The binder covered a surface of a Chloroflexota YbgC/FadM family acyl-CoA thioesterase made up of a helical face, an exposed strand edge and neighboring loops. It was an 80-residue minibinder that laid its first helix across this surface and paired its first strand with the target's strand. All structures and effects described here were computed, and none was confirmed by experiment.

Target sequence: MGPSGAGTDQKRVVETTLRVRYAETDAMGVVYHANYFVWFEVGRGDWFRAFGQDYGEWEALGFFLPVSEAHARFHAPARYADTITVRTWIEEARSRSVTLGYEALDTDSQKRLASGWTKHICMDSEGQACRLPGDMQELLEQA

Starting binder sequence: GADDRESRRERLRALQNFLFYVRLILRLANPRAPPDYEVSVKPFEDDDGHFKMRLTDDRGETETYSVNVETGEVELDPDS

Modelled complex:
Amino acid sequence: MGPSGAGTDQKRVVETTLRVRYAETDAMGVVYHANYFVWFEVGRGDWFRAFGQDYGEWEALGFFLPVSEAHARFHAPARYADTITVRTWIEEARSRSVTLGYEALDTDSQKRLASGWTKHICMDSEGQACRLPGDMQELLEQA
Amino acid sequence: GADDRESRRERLRALQNFLFYVRLILRLANPRAPPDYEVSVKPFEDDDGHFKMRLTDDRGETETYSVNVETGEVELDPDS
Repeated sequence: MGPSGAGTDQKRVVETTLRVRYAETDAMGVVYHANYFVWFEVGRGDWFRAFGQDYGEWEALGFFLPVSEAHARFHAPARYADTITVRTWIEEARSRSVTLGYEALDTDSQKRLASGWTKHICMDSEGQACRLPGDMQELLEQA
Repeated sequence: GADDRESRRERLRALQNFLFYVRLILRLANPRAPPDYEVSVKPFEDDDGHFKMRLTDDRGETETYSVNVETGEVELDPDS
């Protein structure tokens, strides 16, 4: 592959490290599955800060990226006080949508805990689906 | 018209809370699933225009949840 074909094997991955809190766990100290989506959201924010802008700037211009579908596979449990590494990347960008990919690992053992994705549809302040702003689309396509 | 615009804005606001509703749905489902447990969650509107969310597992089995966008409450639909 020439330069145009290299993108899928060289994704820009951002790693976010966090420690499991009591509020995220059940009485047995095991993380509720729903909290992985919160961790993915943190990773998504970190990705935009590392390679673009805080996407609150896009919202100030009237462009929103609400989640339109979420998916997770849970491979192994996490427990209170574990340290977690969340890996985040752009899986795919289209004219009106973007899909982010995620992986959560135990930081110490590197054991895979969860994987997933979120799909986001661009909407304007009137709630209409719209095309991604051009500079955002360029950022996401070069990811 | 103005009513259509208000409906679209209400839908945008509901979608901005999508992950909040997912957290509630997964707590209701209380999945203590073994390894390889998998879920997808997707919003939709029913024929009457009510905001709903569908939970789908890796076998294609689904549950539908009603979302009250004013109170933030979710509950499993008995017909799902």

Each trial mutated the parent sequence, meaning the best design up to that point, and only an improvement replaced it.

Trial 1 introduced F18L, and binding was expected to decrease relative to the parent sequence. From the binder's helix, F18 had reached target V67, E69 and A70, whereas leucine reached only V67. The smaller side chain probably left part of the strand uncovered.

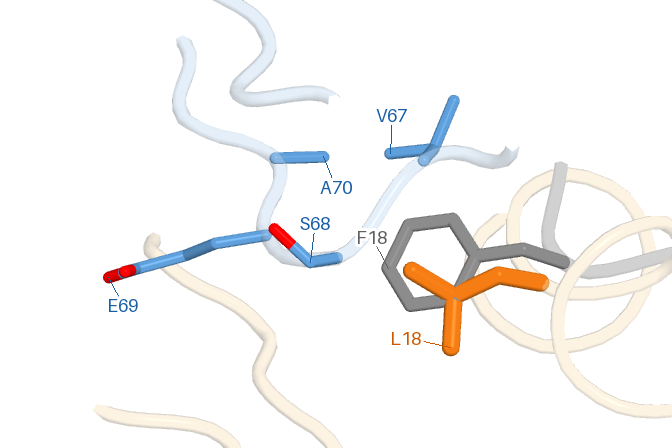
F18L beside target V67 to A70, with the old side chain in gray, the new one in orange and target residues in blue. Here and below, any dashes link polar atoms that lie close in one sampled model; the text goes by what most predictions agree on, which may be fewer bonds.

In trial 2, F18H, R32V and S40Y together were predicted to make a poorer binder. H18 kept target V67 and E69 but, like leucine, lost A70. V32 only grazed the target, and Y40 on the binder's strand met target H71 and W117. A polar ring may have suited position 18 poorly, although the combination obscured the cause.

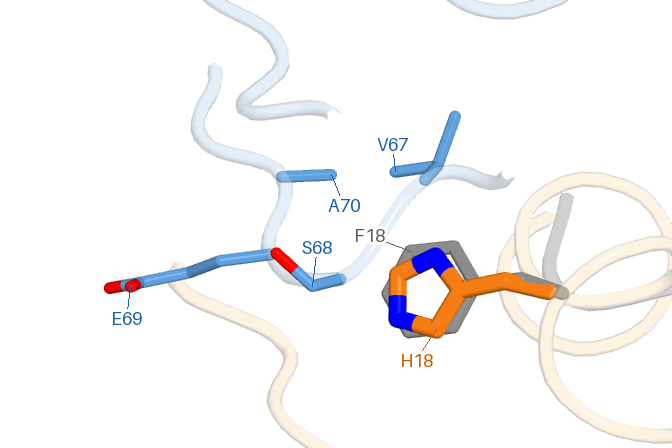
F18H beside target V67, S68, E69 and A70.

Trial 3 combined R32E, Y37H and D58N, with no predicted consequence for complex formation. Binder positions 32 and 58 had no steady contact before or after. In the loop preceding the strand, H37 preserved tyrosine's packing against target H33 and F74 and its backbone hydrogen bond to F74, suggesting that either ring could serve.

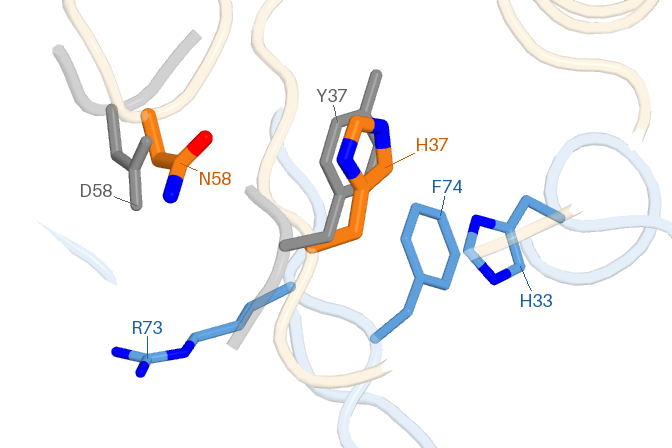
Y37H and D58N, with target H33, R73 and F74.

With V39I in place in trial 4, modelled binding stayed level. The strand residue kept its backbone pairing with target A72, added a backbone hydrogen bond to H71 and leaned against F37 and F74. These extra contacts brought no evident benefit, and valine was retained.

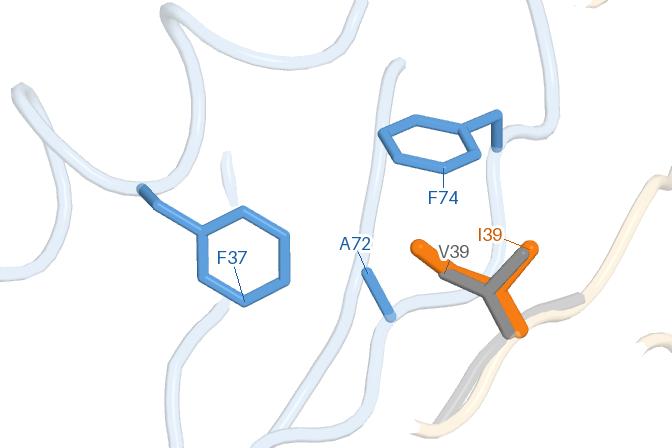
V39I among target F37, A72 and F74.

Trial 5 tested R32H alone, and binding was expected to match that of the parent sequence. Neither side chain, near the end of the binder's helix, engaged the target steadily, which probably explained the tolerance.

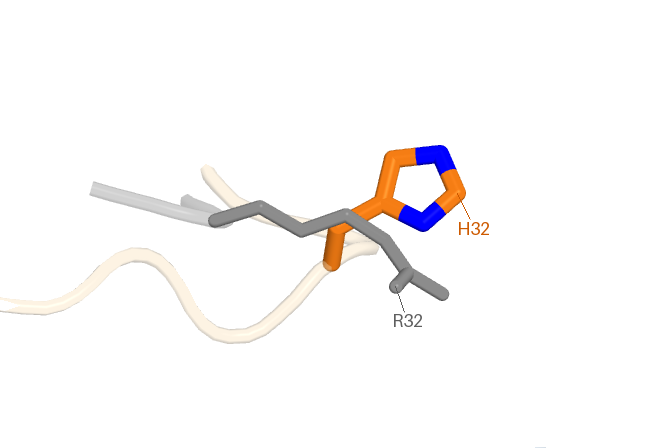
R32H, with the old binder superposed on the new pose and no target residue near enough to draw.

In trial 6, R27E was predicted to leave the binder about as effective as before. The helix residue lost its contact with target Y32, which binder P31 took up. Tolerance of a charge reversal suggested that the arginine contributed little.

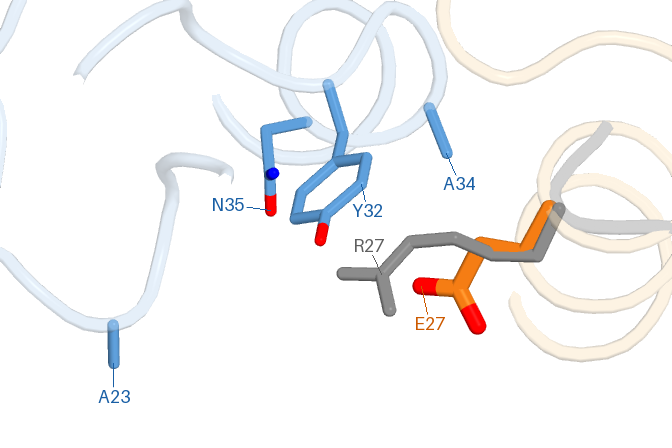
R27E near target A23, Y32, A34 and N35.

Trial 7 introduced V41K, and the computed consequence was a large loss. V41 had paired through its backbone with target A70, but the variant could not be placed reliably on the target. Valine's branched, nonpolar side chain favors strands, and a long, charged lysine may have disturbed the pairing or the binder's own packing.

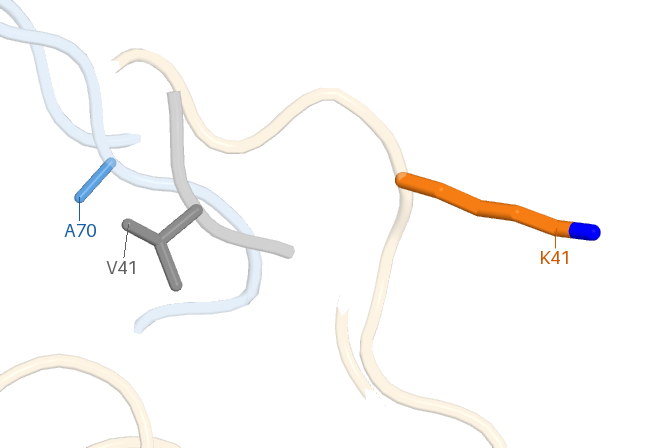
V41K beside target A70, with the variant superposed on the earlier design's pose.

With R8L and Y37M in trial 8, predicted binding fell. Early in the helix, L8 still touched target G127 and Q128 but could not make arginine's hydrogen bonds to Q128 and the E126 backbone. M37 kept its backbone bond to target F74 but lost the ring's packing against H33 and F74. Either loss could have been responsible.

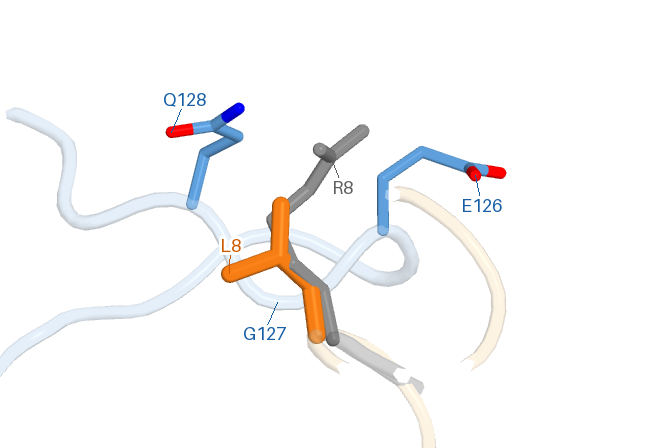
R8L beside target E126, G127 and Q128.

Trial 9 combined L12Y, V39A and V41K, and binding was expected to decrease sharply. No reliable complex emerged. In the parent sequence, L12 had nestled among target F64, P66, M123, S125 and G127, while V39 and V41 paired with the target's strand. Because V41K alone had a similar effect, the other mutations could not be judged.

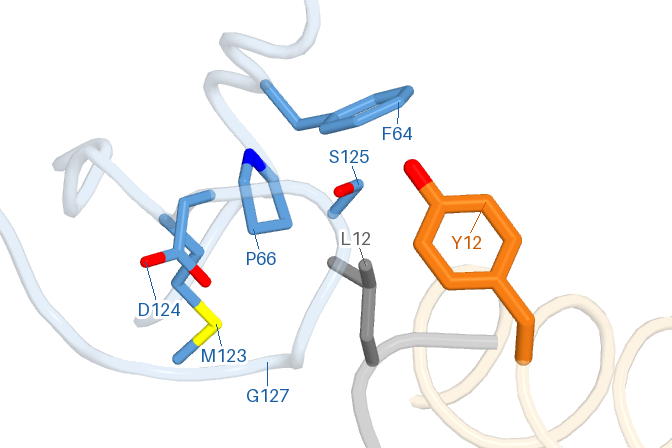
L12Y among target F64, P66, M123 to S125 and G127, with the variant superposed on the earlier design's pose.

In trial 10, L15M and S40T were predicted to make a better binder. On the helix, the longer, flexible methionine kept target P66 and M123 and also reached S68. On the strand, serine had only brushed the target, whereas threonine rested against target E69 and hydrogen-bonded to H71. Threonine's preference for strands may also have helped. The mutations were not tested separately, and both entered the parent sequence.

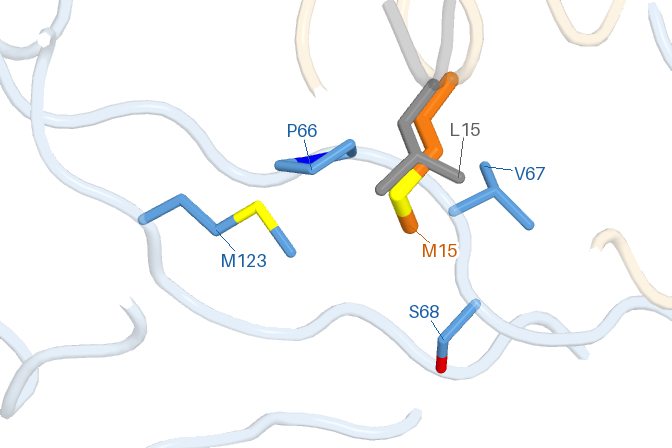
L15M beside target P66, V67, S68 and M123.

Trial 11 introduced P34G, with a predicted gain in complex formation. Proline in this binder loop had made no steady contact, but glycine formed a backbone hydrogen bond to target H33. Its flexibility probably let the loop settle differently: binder A33 shifted from target H33 to V30, and binder D36 lost its salt bridge to target R73. P34G was carried forward.

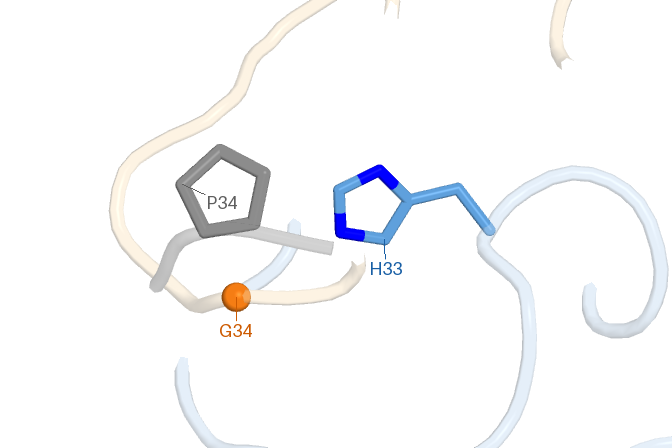
P34G beside target H33.

With L19F, R23L and A33W in trial 12, modelled binding fell. Along the helix, F19 exchanged target V38 for V67, L23 kept target A34, and W33 exchanged target Y32 for H33. Binder G34 lost its hydrogen bond to that histidine. The bulky tryptophan may have displaced the loop, but no mutation was isolated.

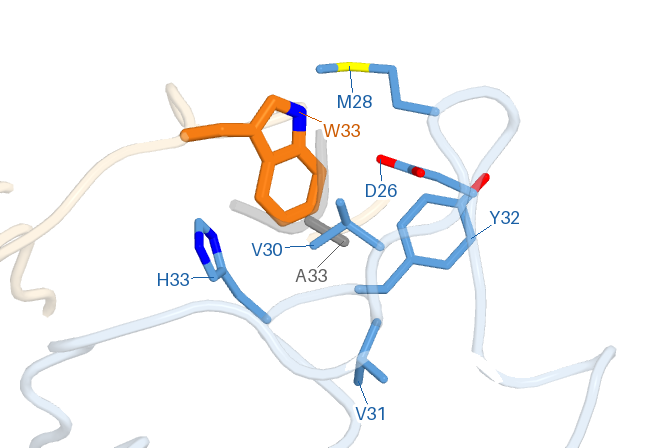
A33W near target D26, M28 and V30 to H33, with the old binder superposed on the new pose.

Trial 13 tested D36R, and binding was expected to stay level. Aspartate's backbone pairing with target F74 gave way to glancing contacts with H33 and F74, and binder G34 lost its hydrogen bond. New packing by binder F18, R23 and V39 may have compensated. The parent sequence kept aspartate.

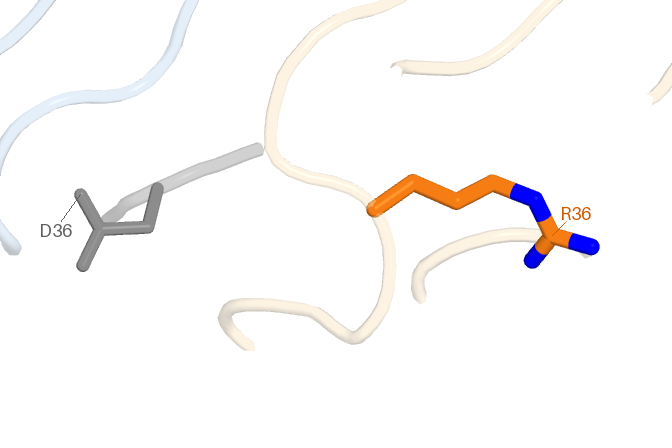
D36R, with the old binder superposed on the new pose and no target residue near enough to draw.

In trial 14, P35D and Y37I were predicted to leave a poorer binder. The loop's proline had rested against target P77, whereas aspartate merely skimmed target H33 and F74. I37 kept tyrosine's contacts, but binder D36 lost its backbone bond to target F74 while regaining the R73 salt bridge. Removing either ring may have loosened the loop.

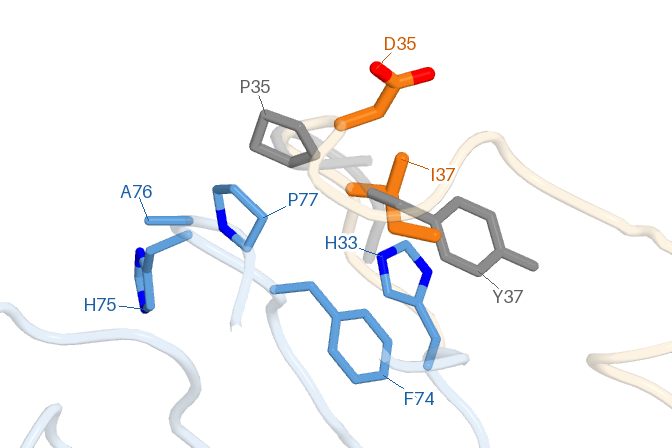
Y37I and P35D beside target H33 and F74 to P77.

Trial 15 combined R27A, E38P and K42E, and the computed consequence was a large loss, with no dependable binding arrangement. R27 had touched target Y32; on the strand, E38 had engaged target H71 and R73, and K42 had lain against target E69. Proline lacks an amide hydrogen and tends to break strands, while E42 could have repelled E69. Both were plausible causes, and the earlier tolerance of R27E made position 27 a less likely one.

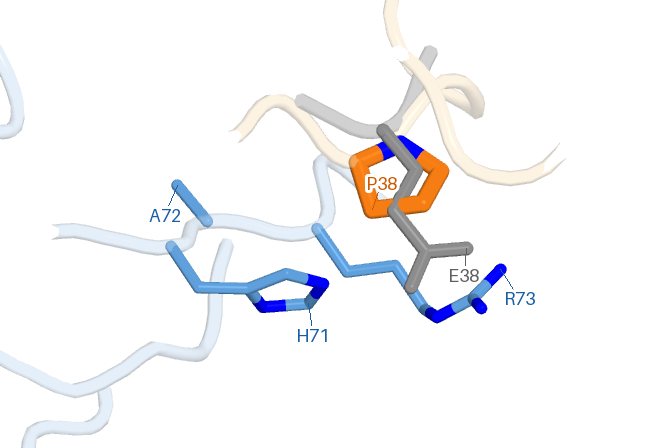
E38P beside target H71, A72 and R73.

With V22L, P31I and D36R in trial 16, predicted binding rose. L22, like valine, met target F37, and its greater length may have improved the fit. I31 made no steady contact where proline had grazed target Y32, though removing proline may have eased the end of the helix. R36 traded backbone pairing with target F74 for a backbone hydrogen bond to H33. D36R alone had been neutral, which pointed to the other mutations or to the combination. All three joined the parent sequence.

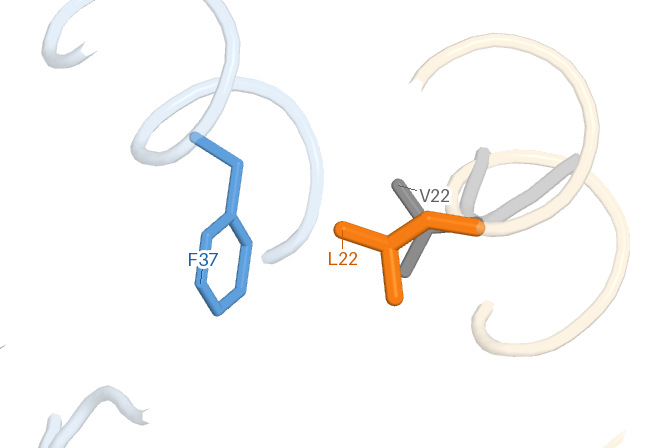
V22L against target F37.

Trial 17 introduced L26F, and binding was expected to decrease. The helix residue kept target A34 and F37 and additionally reached H33, while binder R36 lost its hydrogen bond to H33. The larger ring may have crowded the place where the binder's loop met the target.

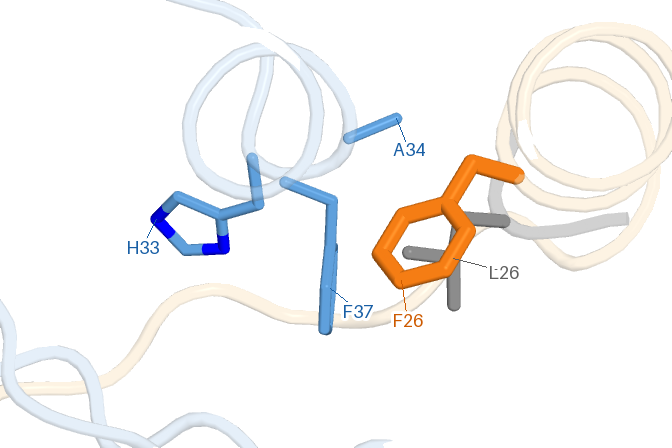
L26F among target H33, A34 and F37.

In trial 18, Q16Y and L19D were predicted to make a poorer binder. Glutamine had scarcely met the target, whereas Y16 lay against target E59, F64 and P66 and hydrogen-bonded to E59 and the L65 backbone. D19 formed a salt bridge with target R44, but gave up leucine's packing against F37 and E41 and placed a negative charge near E41. That repulsion and lost packing probably outweighed any benefit from tyrosine.

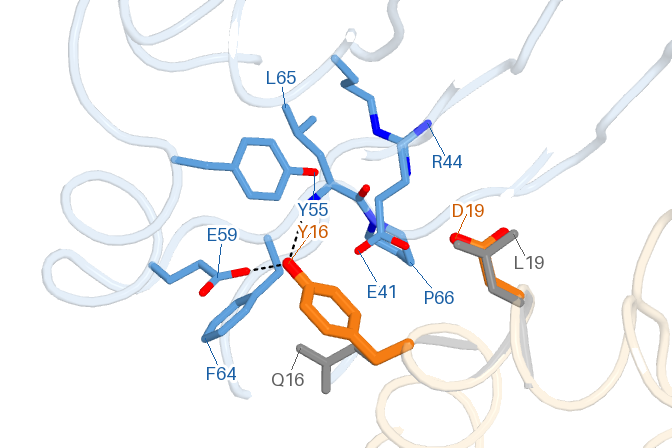
Q16Y and L19D among target E41, R44, Y55, E59 and F64 to P66.

The best design overall was that of trial 16, carrying L15M, V22L, P31I, P34G, D36R and S40T. It was predicted to bind far better than the starting design, and its interface was modelled with confidence.

Final binder sequence: GADDRESRRERLRAMQNFLFYLRLILRLANIRAGPRYEVTVKPFEDDDGHFKMRLTDDRGETETYSVNVETGEVELDPDS

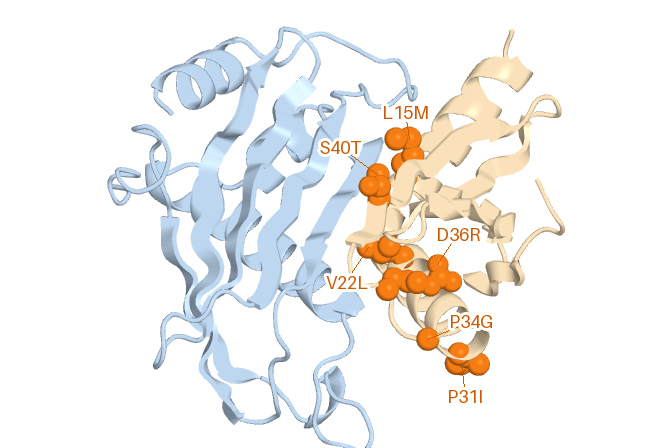
The final complex, with the target in pale blue, the binder in pale orange and the side chains that differ from the start as orange spheres.

The predictions favored a binder with a nonpolar helical face: L12 and M15 over target P66 and M123, phenylalanine at 18 over target V67 and A70, and leucines at 19, 22 and 26 around target F37. At the helix's start, the preferred design kept R8 and R9 for polar contacts with the target's E126 loop. It also kept an intact strand paired with target A70 and A72, with E38 and T40 facing target H71, valine or isoleucine at 39, and valine at 41. In the connecting loop, the predictions favored glycine at 34 and were consistent with proline at 35 and an aromatic ring at 37. Positions 27 and 32 appeared tolerant.

They disfavored lysine at 41, leucine at 18 and phenylalanine at 26. Less certainly, because these came in combinations, they argued against proline within the strand, tryptophan at 33, and acidic side chains facing target E41 or E69.